Substitutions in an antibody Fv directed at a Mobiluncus Fic family protein

A glutamate on one of the target's helices stood at the centre of the site, ringed by arginine, leucine and tyrosine side chains from the starting antibody. The target was a Fic family protein from Mobiluncus, possibly a single domain of it. All structures and outcomes here were computed, and none was confirmed by experiment.

Target sequence: MLLIRLGGHDPSPPQVTTQVERLLEKLKAGQELSAKELIDSLRLASCAYFRKAYMVPALESGLIGMTIPDKPQS

Starting Fv: VH: EVQLLESGGGLVQPGGSLRLSCAASGFTISDRRMAWVRQAPGKGLEWVSRILASPDLTHYADSVKGRFTISRDNSKNTLYLQMNSLRAEDTAVYYCAGEEYIPVPGPDPDSYKYEVHWGQGTLVTVSS VL: DIQMTQSPSSLSASVGDRVTITCRASQSVYKNLAWYQQKPGKAPKLLIYKASSLQTGVPSRFSGSGSGTEFSLTISGLQPDDFATYYCQQLFRPPYTFGQGTKVEIK

Structure prediction before any mutation:
Amino acid sequence: MLLIRLGGHDPSPPQVTTQVERLLEKLKAGQELSAKELIDSLRLASCAYFRKAYMVPALESGLIGMTIPDKPQS
Amino acid sequence: EVQLLESGGGLVQPGGSLRLSCAASGFTISDRRMAWVRQAPGKGLEWVSRILASPDLTHYADSVKGRFTISRDNSKNTLYLQMNSLRAEDTAVYYCAGEEYIPVPGPDPDSYKYEVHWGQGTLVTVSS
Amino acid sequence: DIQMTQSPSSLSASVGDRVTITCRASQSVYKNLAWYQQKPGKAPKLLIYKASSLQTGVPSRFSGSGSGTEFSLTISGLQPDDFATYYCQQLFRPPYTFGQGTKVEIK
């Protein structure tokens, strides 16, 4: 399971979209949320739409990152 | 009642500076994207700048980039626009706006209501 | 930057007419487009968001359509209150640019 959080210090200055901005506004500093939690909070119709319009562009912008929660950091 | 009230406009010479304020009441700016939009006399609307609700990520129109700075003070519920190196073409009424995307049930893949509240504007005149 | 081009720049119409204003984007904005009405000395008023969603309190004679790069605002049965300037704005990618406006005047 992958979790989504606000990104670190290394973004290139990519173009962002309104969807990316809405995603960023759902994440508090240090918060990690699953794709399902974000889809539910944004009330999106599908995981596929979330990935295409929100997650992939946000990852490419460097403004979010993903983590694997099974490490001792729990 | 929701109110956004701009202030700080006036007459300034080219190369000068002004700081605009947008005081909000009945409206919490820390929960909203905040924007500045300007309109030169007799002309159309021009988007100037935006700051996200969280994080404080900013963006500027090319025409003002490097000269204008958007900021806010959440404790005063006030948005600012610092304008430096002013030019004649910056002459305009400056509006502040607060925006919100509210997720709602609906048939679209991305169902939301878009809300926007506008101030009444403040006039900036840049002339010799 | 995404350029927004409105047409016509102005039009004259009579009460009861159907008018259509178009807006073209230089690249796809999908459905991220808003329409505003502005009267002299006033702030803009939101009419349509998401290309075709009618804002609460806006009369149903206003409708919007389109996606991608081509959009239109239609007023069916023009009323005296509708003589104003209309703007489109793309809300997809900053800078969130406006069209240059369309003035609707009484004939």

HC and LC mark heavy and light chain residues, numbered sequentially along each chain, and unmarked residues belong to the target. The central glutamate was E21, with R22 beside it and E25 a turn further along. The starting Fv served as the first lead.

The first trial combined L to E at HC position 52 with R to K at LC position 93. The leucine, in CDR-H2, had rested against E21, L24 and E25, while the arginine grazed V16 and T17. The mutant was predicted to bind far less avidly than the current lead. No reliable pose emerged. A carboxylate between target glutamates was probably repelled, although the substitutions were not separated.

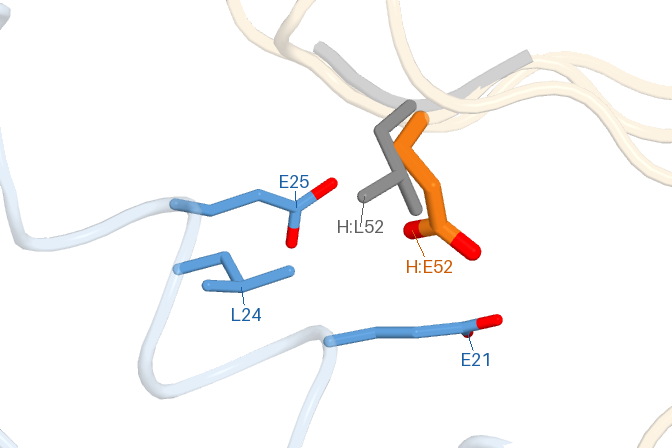
HC L to E at position 52, laid onto the earlier pose near E21, L24 and E25, with the old side chain gray, the new one orange and target residues blue. Dashes in these pictures mark polar contacts in a single prediction; some don't hold up in repeat predictions, and the text doesn't count them.

The second trial made R to K at HC position 33 and Y to H at HC position 112. The arginine had formed salt bridges with E21 and E25, and the tyrosine had lain against R22. With these included, the binder was expected to track the current lead closely. The pose shifted, however. The lysine bridged to E21 and met S12 and the backbone of P13, while the histidine only brushed T18. The retained positive charge may have helped, and the lead stayed unchanged.

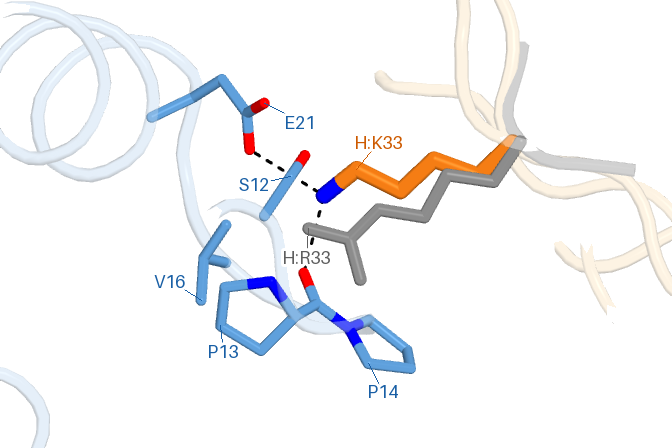
HC R to K at position 33, with the old binder laid onto the new pose near S12, P13, P14, V16 and E21.

The third trial was P to V at HC position 55, where the proline had touched L24. The prediction: a better binder, which became the current lead. The valine lightly contacted L6, L24 and L27, and hydrogen bonding to T18 passed from LC L91 and LC Y96 to HC R33 and HC Y101. A branched hydrocarbon plausibly suited this leucine patch, though removing proline may also have let the loop resettle.

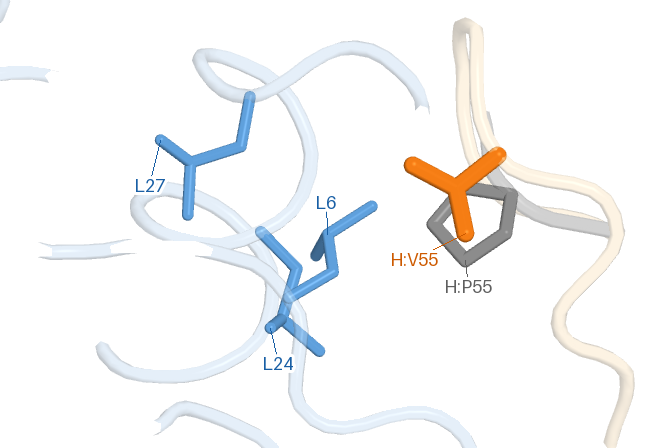
HC P to V at position 55, with L6, L24 and L27.

The fourth trial paired R to D at HC position 50 with Y to R at HC position 101. The arginine had made a salt bridge with E21, and the tyrosine had hydrogen bonded to T18 and leaned on R22. This mutant was predicted to bind much less avidly than the current lead. It could not be placed with confidence. Each substitution set like charges together, aspartate by E21 and arginine by R22, so either could have been responsible.

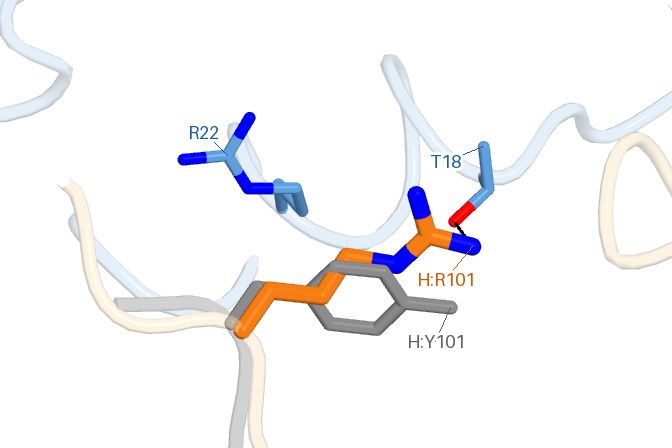
HC Y to R at position 101, with T18 and R22.

The fifth trial introduced Y for F at LC position 92, a CDR-L3 residue that lay against T17 and shared a backbone hydrogen bond with T18. With this substitution, the binder was expected to keep pace with the current lead, and it was not adopted. Both contacts persisted, and LC R93 settled against T17. The added hydroxyl apparently found no partner.

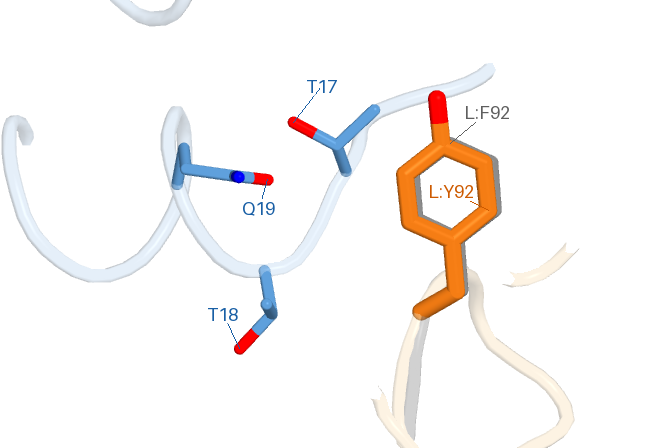
LC F to Y at position 92, with T17, T18 and Q19.

The sixth trial was D to F at HC position 110. This CDR-H3 aspartate had formed a salt bridge with R22, hydrogen bonded to Y49 and Y54, and touched L44. The computed result: a far worse binder. The phenylalanine merely skimmed Q19, and HC P109 lost its backbone hydrogen bond to A45. Despite its aromatic neighbours, the position seemed to need a compact, charged hydrogen bond acceptor.

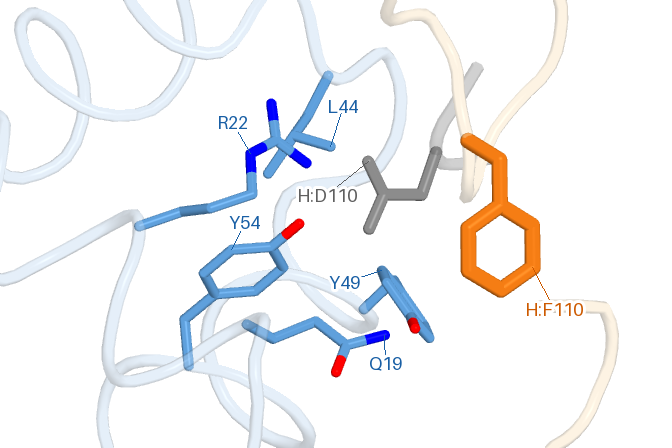
HC D to F at position 110, with Q19, R22, L44, Y49 and Y54.

The seventh trial combined Y to D at HC position 101, P to L at HC position 109 and P to A at LC position 94. The tyrosine had engaged T18 and R22, the HC proline Y49 and the backbone of A45, and the LC proline, faintly, Q15, V16 and E21. The mutant was predicted to bind more avidly than the current lead, and all three substitutions were carried forward. The aspartate formed a salt bridge with R22, and the leucine kept Y49 but released A45. The alanine, which has the amide hydrogen that proline lacks, made a backbone hydrogen bond with V16, and HC D110 gained a hydrogen bond to Q19. Charge pairing was a likely contributor, but no substitution could be credited alone.

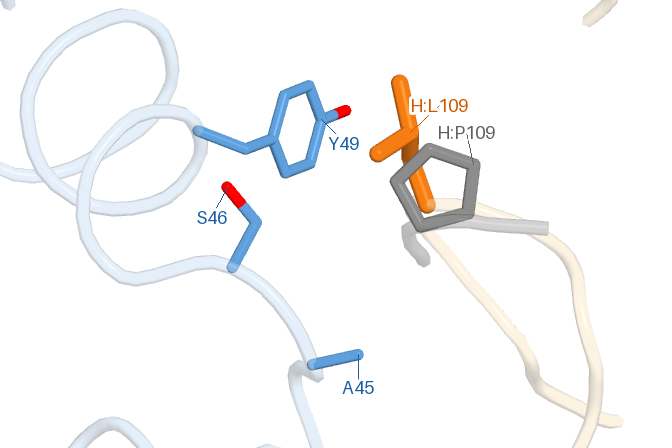
HC P to L at position 109, with A45, S46 and Y49.

The eighth trial made E to G at HC position 99, which had no lasting target contact, and D to Y at HC position 101, which had paired with R22. Carrying both, the binder was expected to underperform the current lead. The tyrosine recovered its bond to T18, but the salt bridge disappeared, as did the bonds from HC D110 to Q19 and LC A94 to V16. This supported a role for the aspartate, although the glycine might also have loosened the loop.

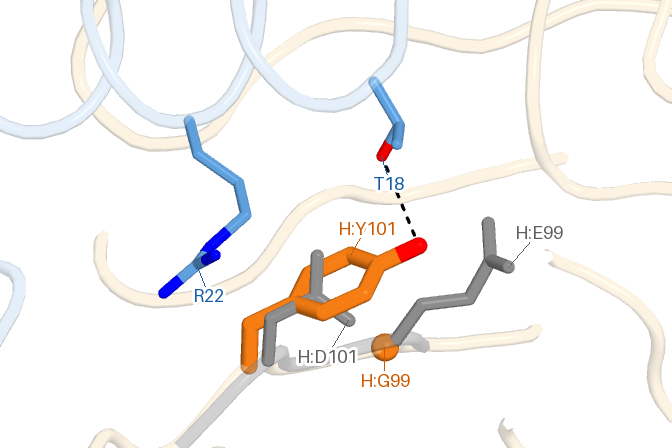
HC D to Y at position 101 and E to G at position 99, with T18 and R22.

The ninth trial joined D to S at HC position 101 with P to Y at HC position 103. The aspartate had bridged to R22, and the proline had nestled against L42 and R43. The forecast: a much worse binder. No dependable pose was found. Lost charge, a bulky ring in place of a loop-shaping proline, or both could have accounted for this.

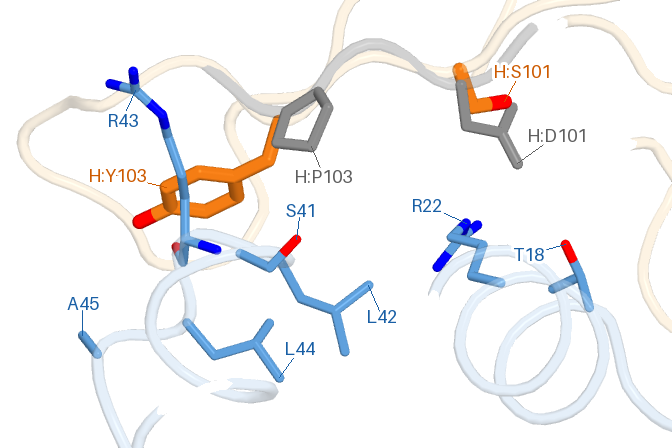
HC P to Y at position 103 and D to S at position 101, laid onto the earlier pose near T18, R22 and S41 to A45.

The tenth trial comprised D to L at HC position 101, N to T at LC position 32 and Y to F at LC position 96. The aspartate had paired with R22, the asparagine had grazed T18 and R22, and the tyrosine had hydrogen bonded to E21. The mutant was predicted to bind far less avidly than the current lead. The leucine still touched R22, while the threonine and phenylalanine scarcely reached T18 and E21, respectively. Stripping polar partners from both R22 and E21 was the probable cause.

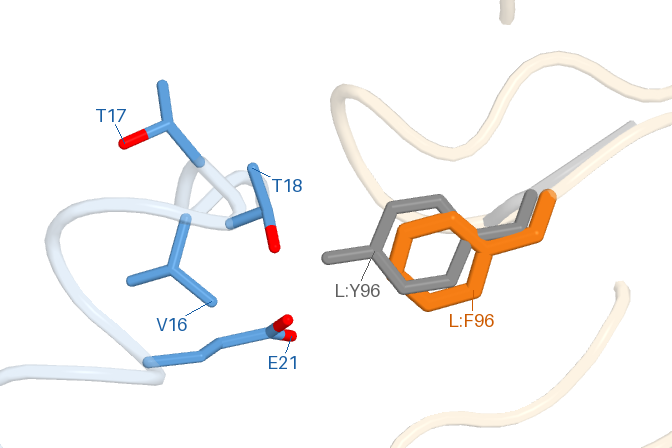
LC Y to F at position 96, with V16, T17, T18 and E21.

The eleventh trial made F to Y at LC position 92 in the newer lead, where the phenylalanine still met T17 and the T18 backbone. So modified, the binder was expected to match the current lead, which was retained. The tyrosine kept both contacts. LC A94 lost its backbone bond to V16, suggesting that this bond mattered little.

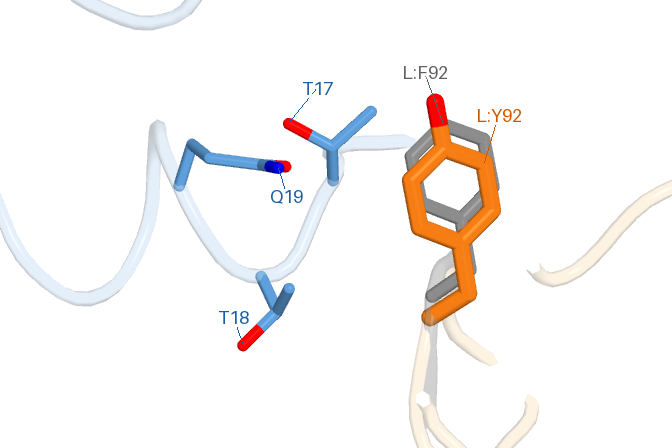
LC F to Y at position 92, with T17, T18 and Q19.

The twelfth trial made A to T at HC position 53, L to I at HC position 57 and A to P at LC position 94. The HC alanine had contacted E25, partly through a backbone hydrogen bond, the leucine had touched P13 and L63, and the LC alanine had bonded to the V16 backbone. The modelled outcome: a worse binder. The threonine held E25, the isoleucine exchanged L63 for L24, and the proline touched V16 without bonding. HC L52 lost L24, and HC R33 drew close to the like-charged R22. These small rearrangements perhaps added up, with no single cause evident.

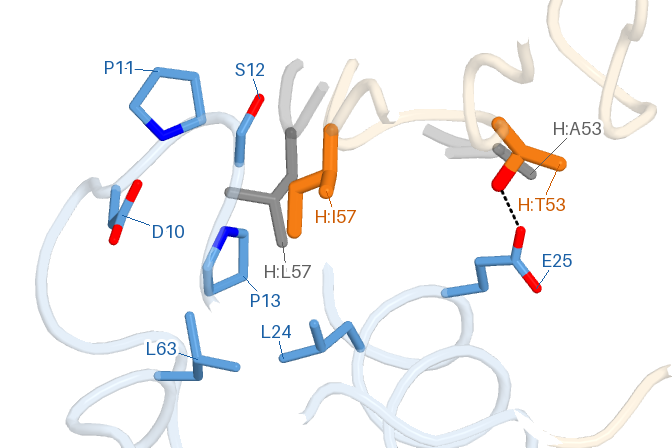
HC L to I at position 57 and A to T at position 53, with D10 to P13, L24, E25 and L63.

The thirteenth trial combined F to Y at LC position 92, beside T17 and T18, with Y to K at LC position 96, where the tyrosine had hydrogen bonded to E21. The mutant was predicted to bind more avidly than the current lead and replaced it. LC Y92 kept the earlier contacts, the lysine formed a salt bridge with E21, and LC A94 again let go of V16. Because the substitution at position 92 had been neutral alone, the gain most likely came from the lysine, whose charge complemented the glutamate.

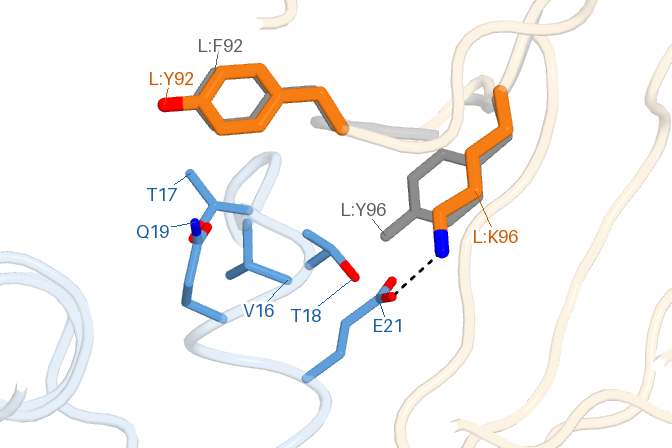
LC F to Y at position 92 and Y to K at position 96, with V16, T17, T18, Q19 and E21.

The fourteenth trial was S to G at HC position 54, where the serine had brushed E25 and K28. With glycine there, the binder was expected to stay level with the current lead, and the serine was kept. The glycine only grazed K28, while small contacts nearby came and went. The hydroxyl apparently contributed little.

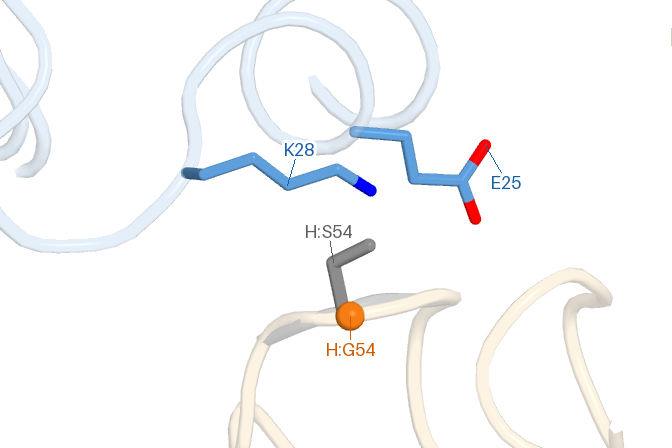
HC S to G at position 54, with E25 and K28.

The fifteenth trial was A to H at LC position 94, where the alanine now lightly touched Q15 and V16. The prediction: a worse binder. The histidine hydrogen bonded to E21, but HC H59 and LC D1 both lost Q15. The larger ring may have disturbed its neighbours while adding little to an already well-partnered glutamate.

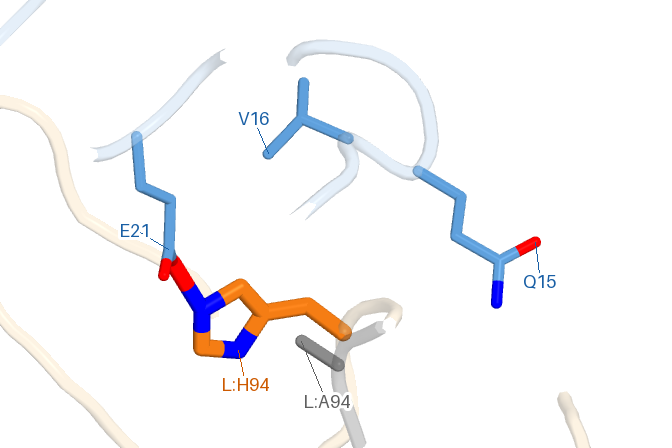
LC A to H at position 94, with Q15, V16 and E21.

The sixteenth trial was K to T at LC position 31, a CDR-L1 residue without steady target contact. The mutant was predicted to bind about as well as the current lead and was not adopted. The threonine likewise made no lasting contact, consistent with a position outside the interface.

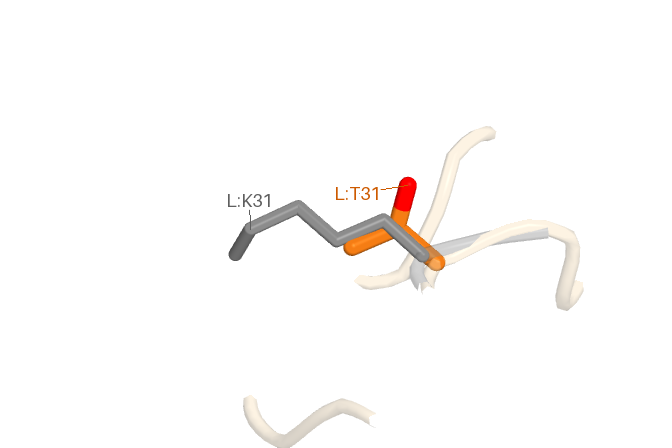
LC K to T at position 31, with no target residue near enough to be drawn.

The best design overall was that of the thirteenth trial, predicted to bind far better than the starting Fv through a confidently modelled interface. It carried HC V55, D101 and L109, and LC Y92, A94 and K96.

Final Fv: VH: EVQLLESGGGLVQPGGSLRLSCAASGFTISDRRMAWVRQAPGKGLEWVSRILASVDLTHYADSVKGRFTISRDNSKNTLYLQMNSLRAEDTAVYYCAGEEDIPVPGPDLDSYKYEVHWGQGTLVTVSS VL: DIQMTQSPSSLSASVGDRVTITCRASQSVYKNLAWYQQKPGKAPKLLIYKASSLQTGVPSRFSGSGSGTEFSLTISGLQPDDFATYYCQQLYRAPKTFGQGTKVEIK

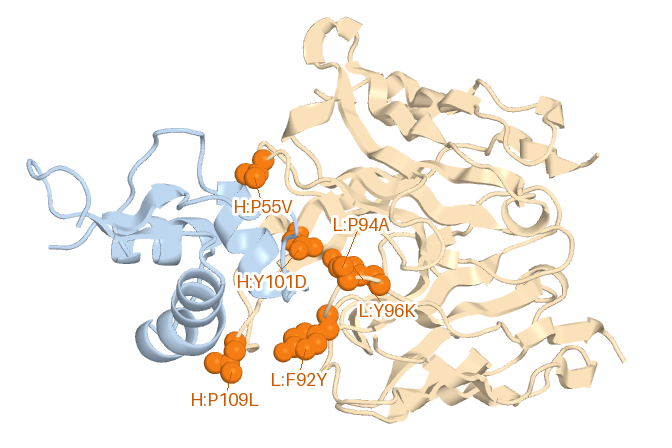
The whole final complex, with the target pale blue, the binder pale orange and side chains that differ from the start as orange spheres.

The predictions favored a binder that answered the adjacent, opposite charges on the target helix. E21 called for positive side chains at HC 33, HC 50 and LC 96, with HC R33 also serving E25. R22 called for aspartates at HC 110, which also bonded to Q19, Y49 and Y54, and probably at HC 101. Around this core, the favored residues were nonpolar: HC L52, V55 and L57 against L24, L6, P13 and L63, HC P103 against L42 and R43, and HC L109 against Y49. LC 92 accepted either phenylalanine or tyrosine, and LC 94 did best in designs with alanine. The predictions argued against acids near E21 and E25, a base near R22, removal of the polar partners of E21 and R22, and bulky rings at HC 110 or LC 94.